A binder to this site on the regulatory protein ArsR from Fluviicola faces a mixed surface, where aliphatic and aromatic side chains lie beside acidic and other polar groups. It has to cover the hydrophobic parts while replacing the hydrogen bonds that polar groups give up when water is displaced.

The target sequence is: MRAIKPNNYTIEDFQVTIIGEAICHPARKRIVQLLKSNKNLTNTKLSKILNLSKPAITGHLLKLSEANIVDYKYTTHEFKIKLNTNGFNKMEQFIHEIKS

The starting binder is a nanobody with the sequence: QVQLVESGGGSAQPGGSLRLSCAVSGSVLLNSYIGWFRQAPGKQRELVARIYILDGSTNYADSVKGRFTISRDNGWNTVYLQSNSLKPEDSAVYYCNVRNPYSSVGLSQDYWGQGTQVTVSS

Predicted starting complex, target first:
Amino acid sequence: MRAIKPNNYTIEDFQVTIIGEAICHPARKRIVQLLKSNKNLTNTKLSKILNLSKPAITGHLLKLSEANIVDYKYTTHEFKIKLNTNGFNKMEQFIHEIKS
Amino acid sequence: QVQLVESGGGSAQPGGSLRLSCAVSGSVLLNSYIGWFRQAPGKQRELVARIYILDGSTNYADSVKGRFTISRDNGWNTVYLQSNSLKPEDSAVYYCNVRNPYSSVGLSQDYWGQGTQVTVSS
Repeated sequence: MRAIKPNNYTIEDFQVTIIGEAICHPARKRIVQLLKSNKNLTNTKLSKILNLSKPAITGHLLKLSEANIVDYKYTTHEFKIKLNTNGFNKMEQFIHEIKS
Repeated sequence: QVQLVESGGGSAQPGGSLRLSCAVSGSVLLNSYIGWFRQAPGKQRELVARIYILDGSTNYADSVKGRFTISRDNGWNTVYLQSNSLKPEDSAVYYCNVRNPYSSVGLSQDYWGQGTQVTVSS
């Protein structure tokens, strides 16, 4: 249901859509909040904090990564994850333009 | 933005080996593919080998299976193609590639290196 047909649209045309999809889940909202408040979080730590499996955390991180909301550095068995608040810029701009 | 720099190309005899390297920098997504494509004169660019960042799984073209091996360093700063048992038909320009899929919108974005020539004498 969430897939959009990619007719004549570019990735730039989907910028707001990708961000919306990324935050359209309570677990991903909570992950963003945790990353804002804590440095040095890993997928292992997020798994423990949220009581979700590592594969479930990875799935959520994939969605956030597509929106450029998180950066990561992969190691052998885990990811160190950092919030990238600039990933929200296009959504913030869109909302501002609509509300003004 | 992703930057890709290939090295290790050159000439080889049939049956010889070459090791290609690709230095990777910039924003690579958690679900990206990194790999190698090649293009011979008059032919379309074709996949040679790629590796999926998330789980390290690999995919090879049938024409190179068993002869070529893709690998990477632990930090994904460099991706390698070990090319053994080289044949004249392996002669091509080899390109490093990063593919960033955007599965939520059914699109992807490719980044390419400048290419490195591999020539296997006949």

Numbering is sequential along each chain and follows no antibody scheme. Initially, the binder's CDR1 and CDR2 loops lie around target L62, Y72 and F79, while CDR3 covers target I11, F14 and I18 and hydrogen-bonds to E66. All structures and changes in binding come from computed interfaces, and none is measured. Each mutant is made from, and compared with, the best design so far, called the baseline.

## Mutant 1: P101V

The swap modeled here is P101V in CDR3, and it appears to enhance binding. Valine, like proline, only grazes target E66, and binder N31 loses its hydrogen bond to that residue. The contacts do not explain the gain, though removing the proline ring may relax the loop. V101 enters the baseline.

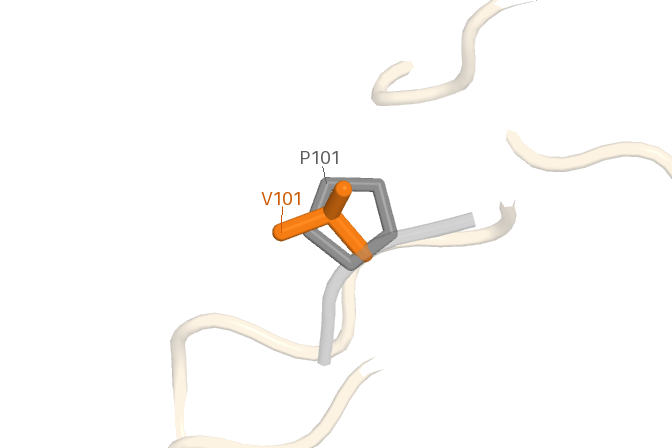
P101V, with the old side chain gray and the new one orange; target residues, otherwise blue, are too distant to be drawn. In every panel, a dashed line is a polar contact in that particular model; the discussion ignores those that don't recur across predictions.

## Mutant 2: L29K, N100R, Y102F

With L29K in CDR1 and N100R and Y102F in CDR3, predicted binding goes up. The pose shifts, and position 29 trades contacts with target E66 and Y72 for a salt bridge to D71. Where N100 had no steady partner, R100 hydrogen-bonds to target N68 and the backbone of S65 and E66. F102 retains target I11 and I18 and adds E66. This mutant cannot apportion the credit, and all three swaps are kept.

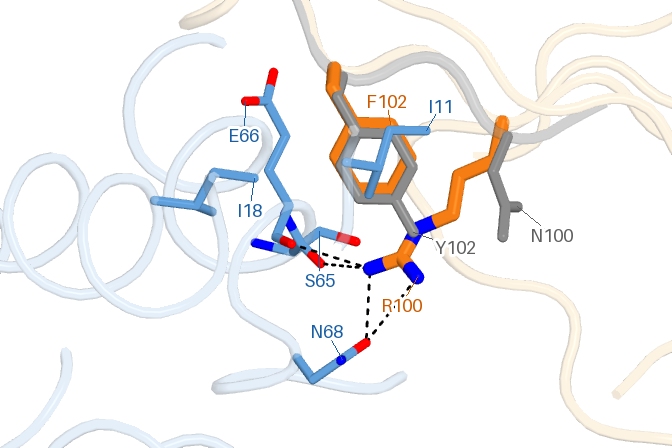
Y102F and N100R beside target I11, I18, S65, E66 and N68.

## Mutant 3: L30V, I53K, V101L

The mutant combining L30V in CDR1, I53K in CDR2 and V101L in CDR3 is predicted to bind far worse than the baseline. V30 keeps target Y72 but loses F79 and the backbone hydrogen bond to S65. K53 moves from target Y72 to Y74, and L101 remains peripheral. Shortening L30 is a plausible cause, but it is not isolated.

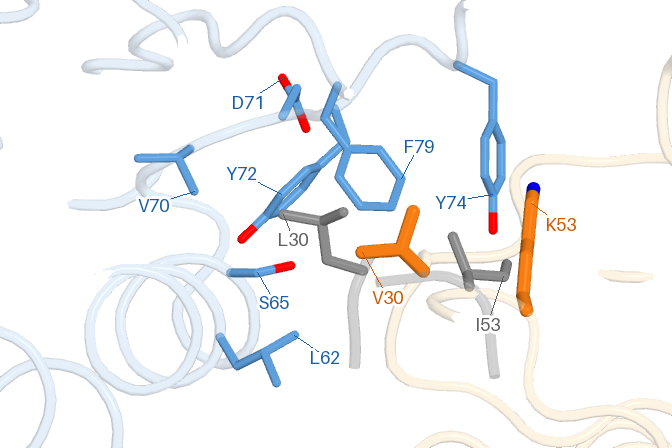
L30V and I53K among target S65, Y72, Y74 and F79.

## Mutant 4: S103E

Modeling S103E in CDR3 appears to leave binding unaffected. The side-chain hydrogen bond to target E66 disappears while the backbone bond persists, suggesting that the serine hydroxyl is dispensable. The baseline retains S103.

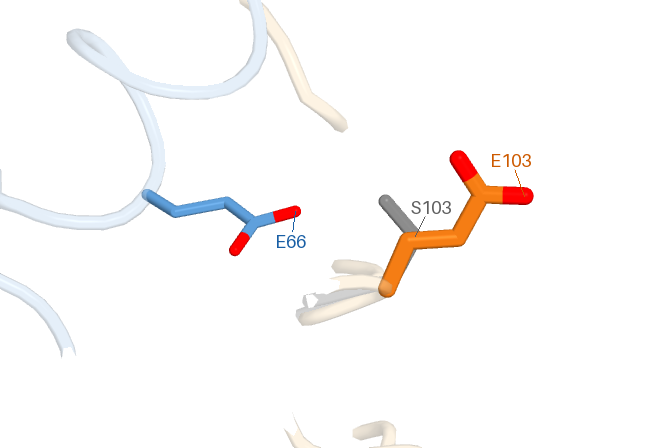
S103E beside target E66.

## Mutant 5: F102Y

With the reversion F102Y, predicted binding stays about level. Either ring rests against target I11, I18 and E66, so the gain in mutant 2 probably arises from K29, R100 or both. F102 stays.

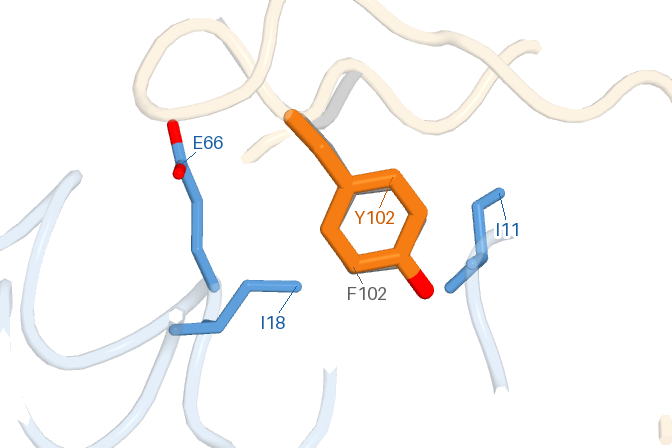
F102Y with target I11, I18 and E66.

## Mutant 6: K29Y, V105W, G106Y

The mutant carrying K29Y in CDR1 with V105W and G106Y in CDR3 is computed to be a far worse binder. It cannot be placed reliably, so its contacts are unknown. Removing the charge that pairs with target D71 may contribute, as may crowding where V105 meets target F14 and I18.

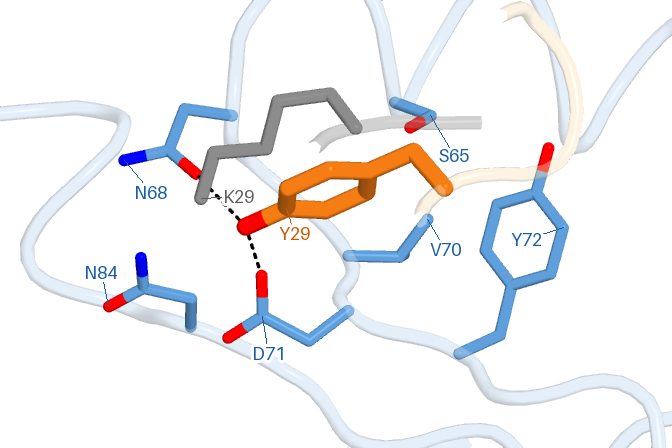
K29Y near target S65, N68, D71 and Y72.

## Mutant 7: S103T

The next swap modeled, S103T, appears to impair binding severely. Threonine preserves serine's hydrogen bonds to target E66, although binder Y52 loses target L62. These contacts hardly explain so large an effect. Since glutamate is tolerated here, branching next to the backbone may be what disturbs the loop.

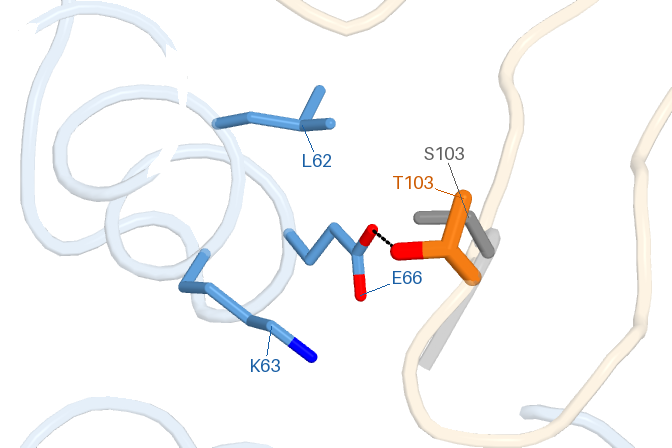
S103T with target L62, K63 and E66.

## Mutant 8: I53S

With I53S in CDR2, predicted binding goes down. Isoleucine lies against target Y72, whereas serine only brushes Y74, and binder L30 and N31 lose their hydrogen bonds to target S65. Hydrophobic bulk here may help to seat the neighboring CDR1.

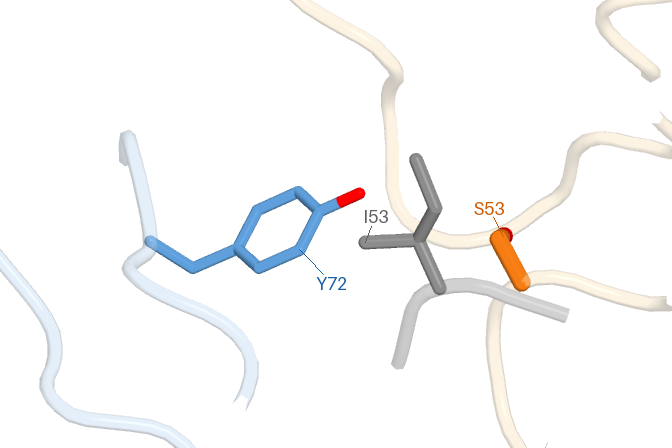
I53S beside target Y72.

## Mutant 9: L54Y

The CDR2 mutant L54Y is predicted to bind better than the baseline. Tyrosine keeps leucine's contacts with target T58, L62 and F79 and adds a hydrogen bond to N43. A ring tipped with a hydroxyl seems to suit this hydrophobic patch and its polar rim. Binder I53 also shifts from target Y72 to F79, and framework W76 meets target Y74. Y54 joins the baseline.

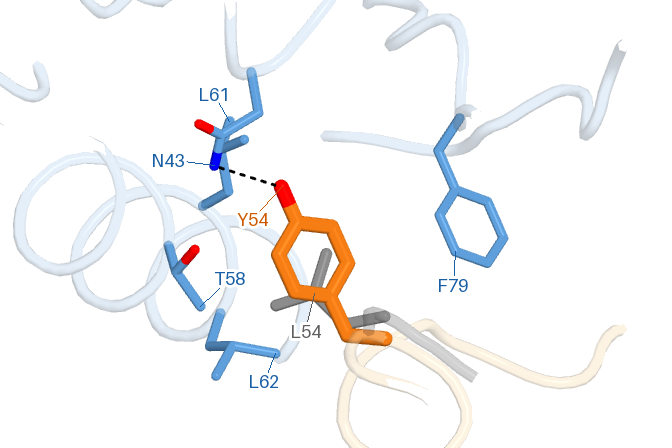
L54Y among target N43, T58, L61, L62 and F79.

## Mutant 10: F102N

When F102N is modeled, binding appears greatly impaired, and no dependable pose emerges. A small polar amide is probably a poor substitute for an aromatic ring over target I11 and I18.

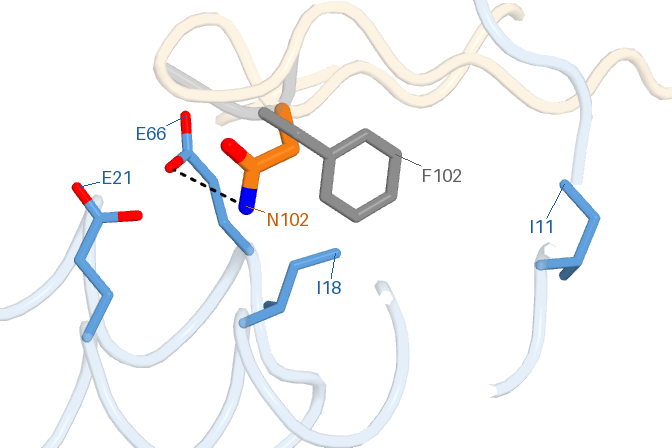
F102N with target I11, I18, E21 and E66.

## Mutant 11: K29T

With K29T, predicted binding falls sharply. Threonine touches target S65 but cannot replace the salt bridge to D71, and binder N31 redirects its hydrogen bond from target S65 to E66. The charge pair may help hold CDR1 in register.

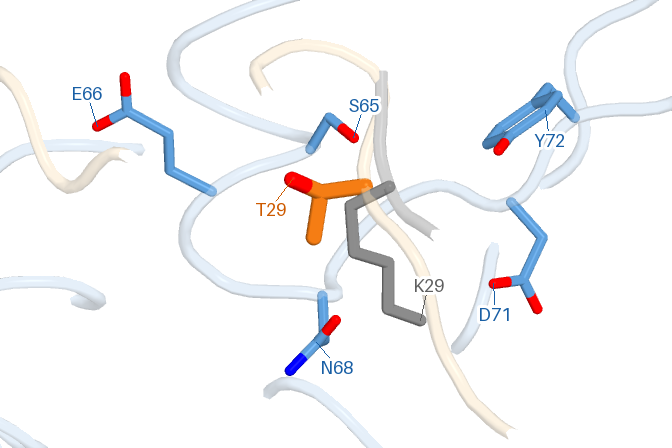
K29T near target S65, E66 and D71.

## Mutant 12: S104R

The CDR3 mutant S104R is expected to bind worse than the baseline. Arginine gains a salt bridge with target E21, but forfeits serine's hydrogen bonds to E66 and approaches the positively charged K63. These costs apparently outweigh the new charge pair.

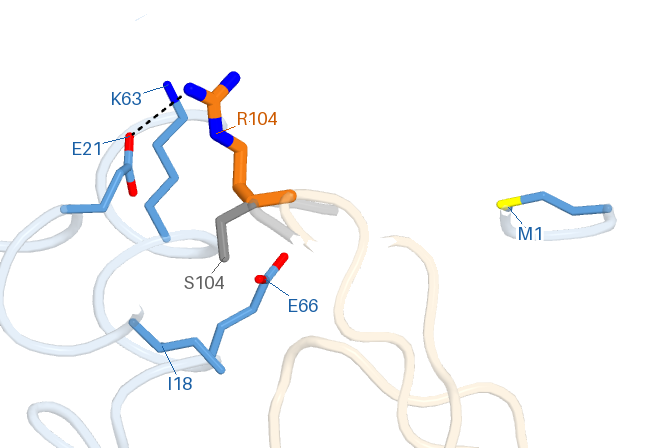
S104R with target E21, K63 and E66.

## Mutant 13: V101T, F102Y, S104L

Modeled together, the CDR3 swaps V101T, F102Y and S104L appear to impair binding. Contacts at 101 and 102 are unchanged. L104 spreads onto target A22 and K63 and keeps the backbone hydrogen bond to E66, but lacks serine's side-chain bond. That loss would fit mutant 12, although T101 may also contribute.

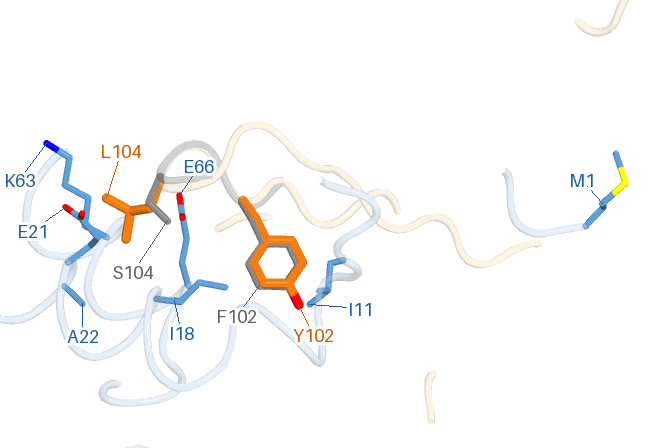
S104L and F102Y among target I11, I18, E21, A22, K63 and E66.

## Mutant 14: R100F

With R100F, computed binding drops steeply. Phenylalanine finds no lasting contact and cannot donate arginine's hydrogen bonds to target N68 and the S65 and E66 backbone. The salt bridge from binder K29 to target D71 also disappears, suggesting that R100 supports it.

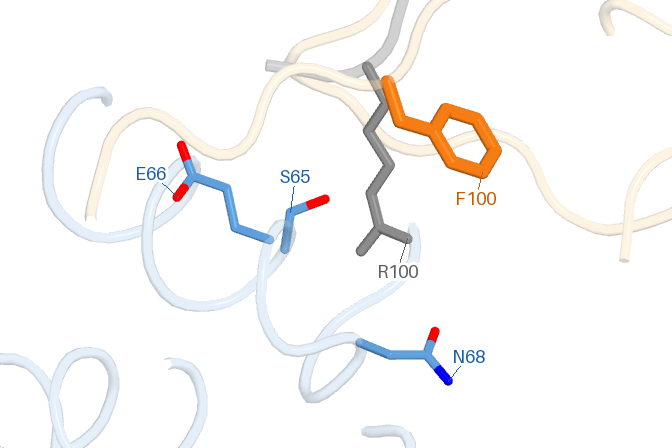
R100F beside target S65, E66 and N68.

## Mutant 15: N31T

The CDR1 mutant N31T is predicted to be a far poorer binder. Asparagine hydrogen-bonds to target S65 and lies against S65 and E66, while threonine meets L62 instead. Binder V28, Y52 and I53 also lose contacts, so the amide's reach may help position both CDR1 and CDR2.

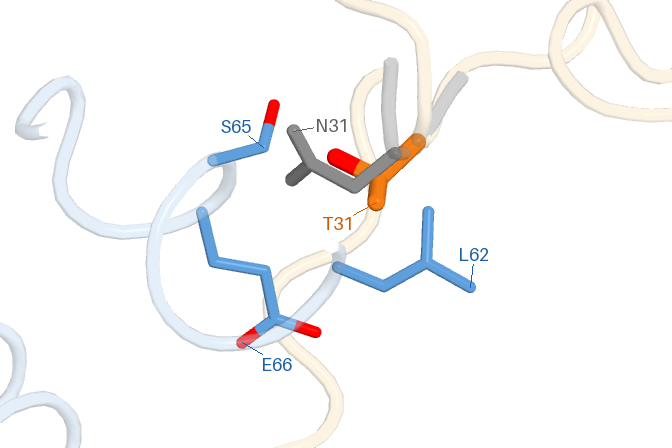
N31T with target L62, S65 and E66.

## Mutant 16: F102Y

F102Y is modeled again, now alongside binder Y54, and appears to leave binding essentially unchanged. Contacts with target I11, I18 and E66 persist, so the hydroxyl again seems immaterial. The baseline keeps F102.

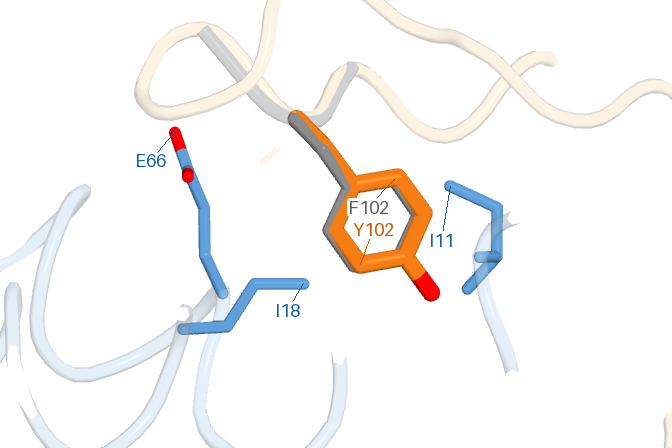
F102Y beside target I11, I18 and E66.

## Mutant 17: L30S, Y52F, S104T

With L30S, Y52F and S104T, one in each CDR, predicted binding falls greatly, and the pose is uncertain. In the baseline, L30 covers target Y72 and F79, Y52 meets target L62, and S104 bonds to target E66. Losing leucine's hydrophobic surface may matter, but the effects cannot be separated.

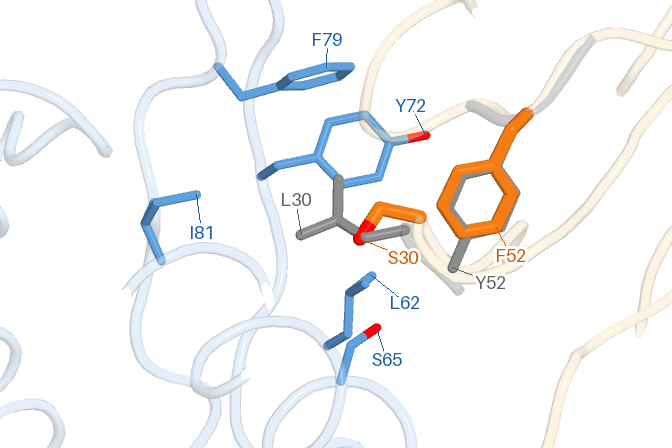
L30S and Y52F, laid onto the earlier design's pose, with target L62, S65, Y72, F79 and I81.

## Mutant 18: K29A

The K29A mutant is computed to bind far worse than the baseline. Alanine scarcely reaches target S65, the salt bridge to D71 is gone, and binder N31 again moves its hydrogen bond to target E66. The parallel with K29T points to the missing lysine as the cause.

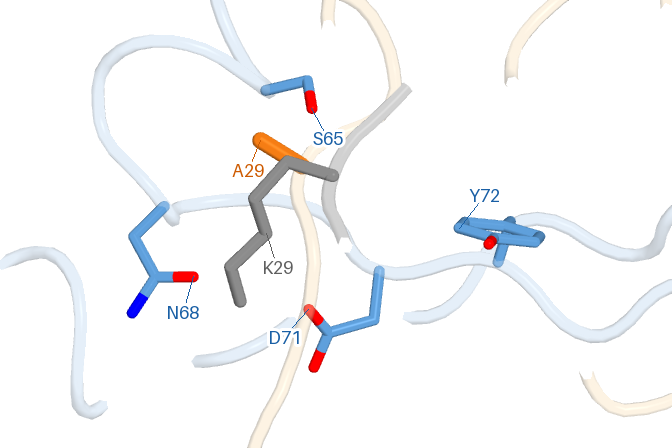
K29A near target S65, N68, D71 and Y72.

## Mutant 19: L30W, F102H, S103N

In the model, L30W, F102H and S103N together appear to impair binding severely. No trustworthy pose is available to show why. Tryptophan may be too large beside target Y72 and F79, and histidine too polar for target I11 and I18, but neither is tested alone.

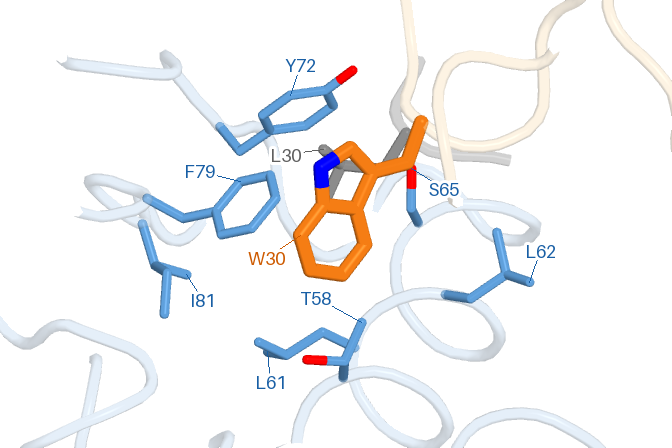
L30W among target L61, L62, S65, Y72 and F79.

## What the site favors

The best design is mutant 9, which carries L29K, L54Y, N100R, P101V and Y102F. It has a confidently modeled interface and is predicted to bind far better than the starting nanobody.

Its sequence is: QVQLVESGGGSAQPGGSLRLSCAVSGSVKLNSYIGWFRQAPGKQRELVARIYIYDGSTNYADSVKGRFTISRDNGWNTVYLQSNSLKPEDSAVYYCNVRRVFSSVGLSQDYWGQGTQVTVSS

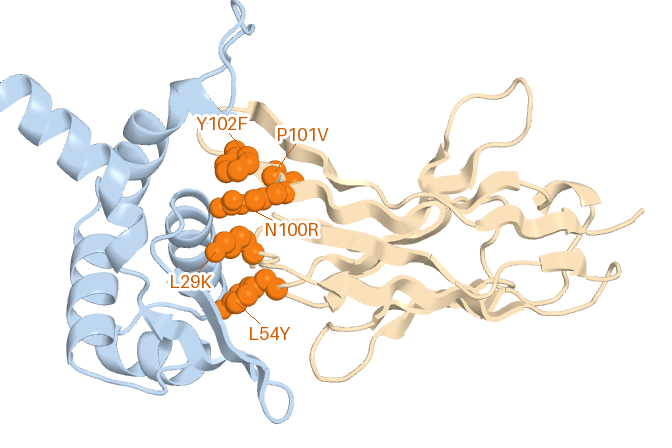
The final complex, with the target pale blue, the binder pale orange and side chains that differ from the start as orange spheres.

The predictions favor well-placed polar partners along the target's stretch from S65 to D71. On the binder, these are a lysine at 29 for target D71, an asparagine at 31 for target S65, an arginine at 100 for target N68 and the nearby backbone, and a small hydrogen-bonding serine at 104 for target E66.

On either side, they favor hydrophobic cover. Binder L30, I53 and Y54 occupy the patch formed by target L62, Y72 and F79, with Y54 also bonding to target N43. Phenylalanine or tyrosine at binder position 102 joins V105 and L107 over target I11, F14 and I18, and valine is preferred to proline at 101.

The predictions disfavor small polar residues at 53 or 102, threonine at 103, arginine at 104, and the tested replacements of K29, N31 and R100. L30 also seems best retained, although it is changed only in combination with other swaps.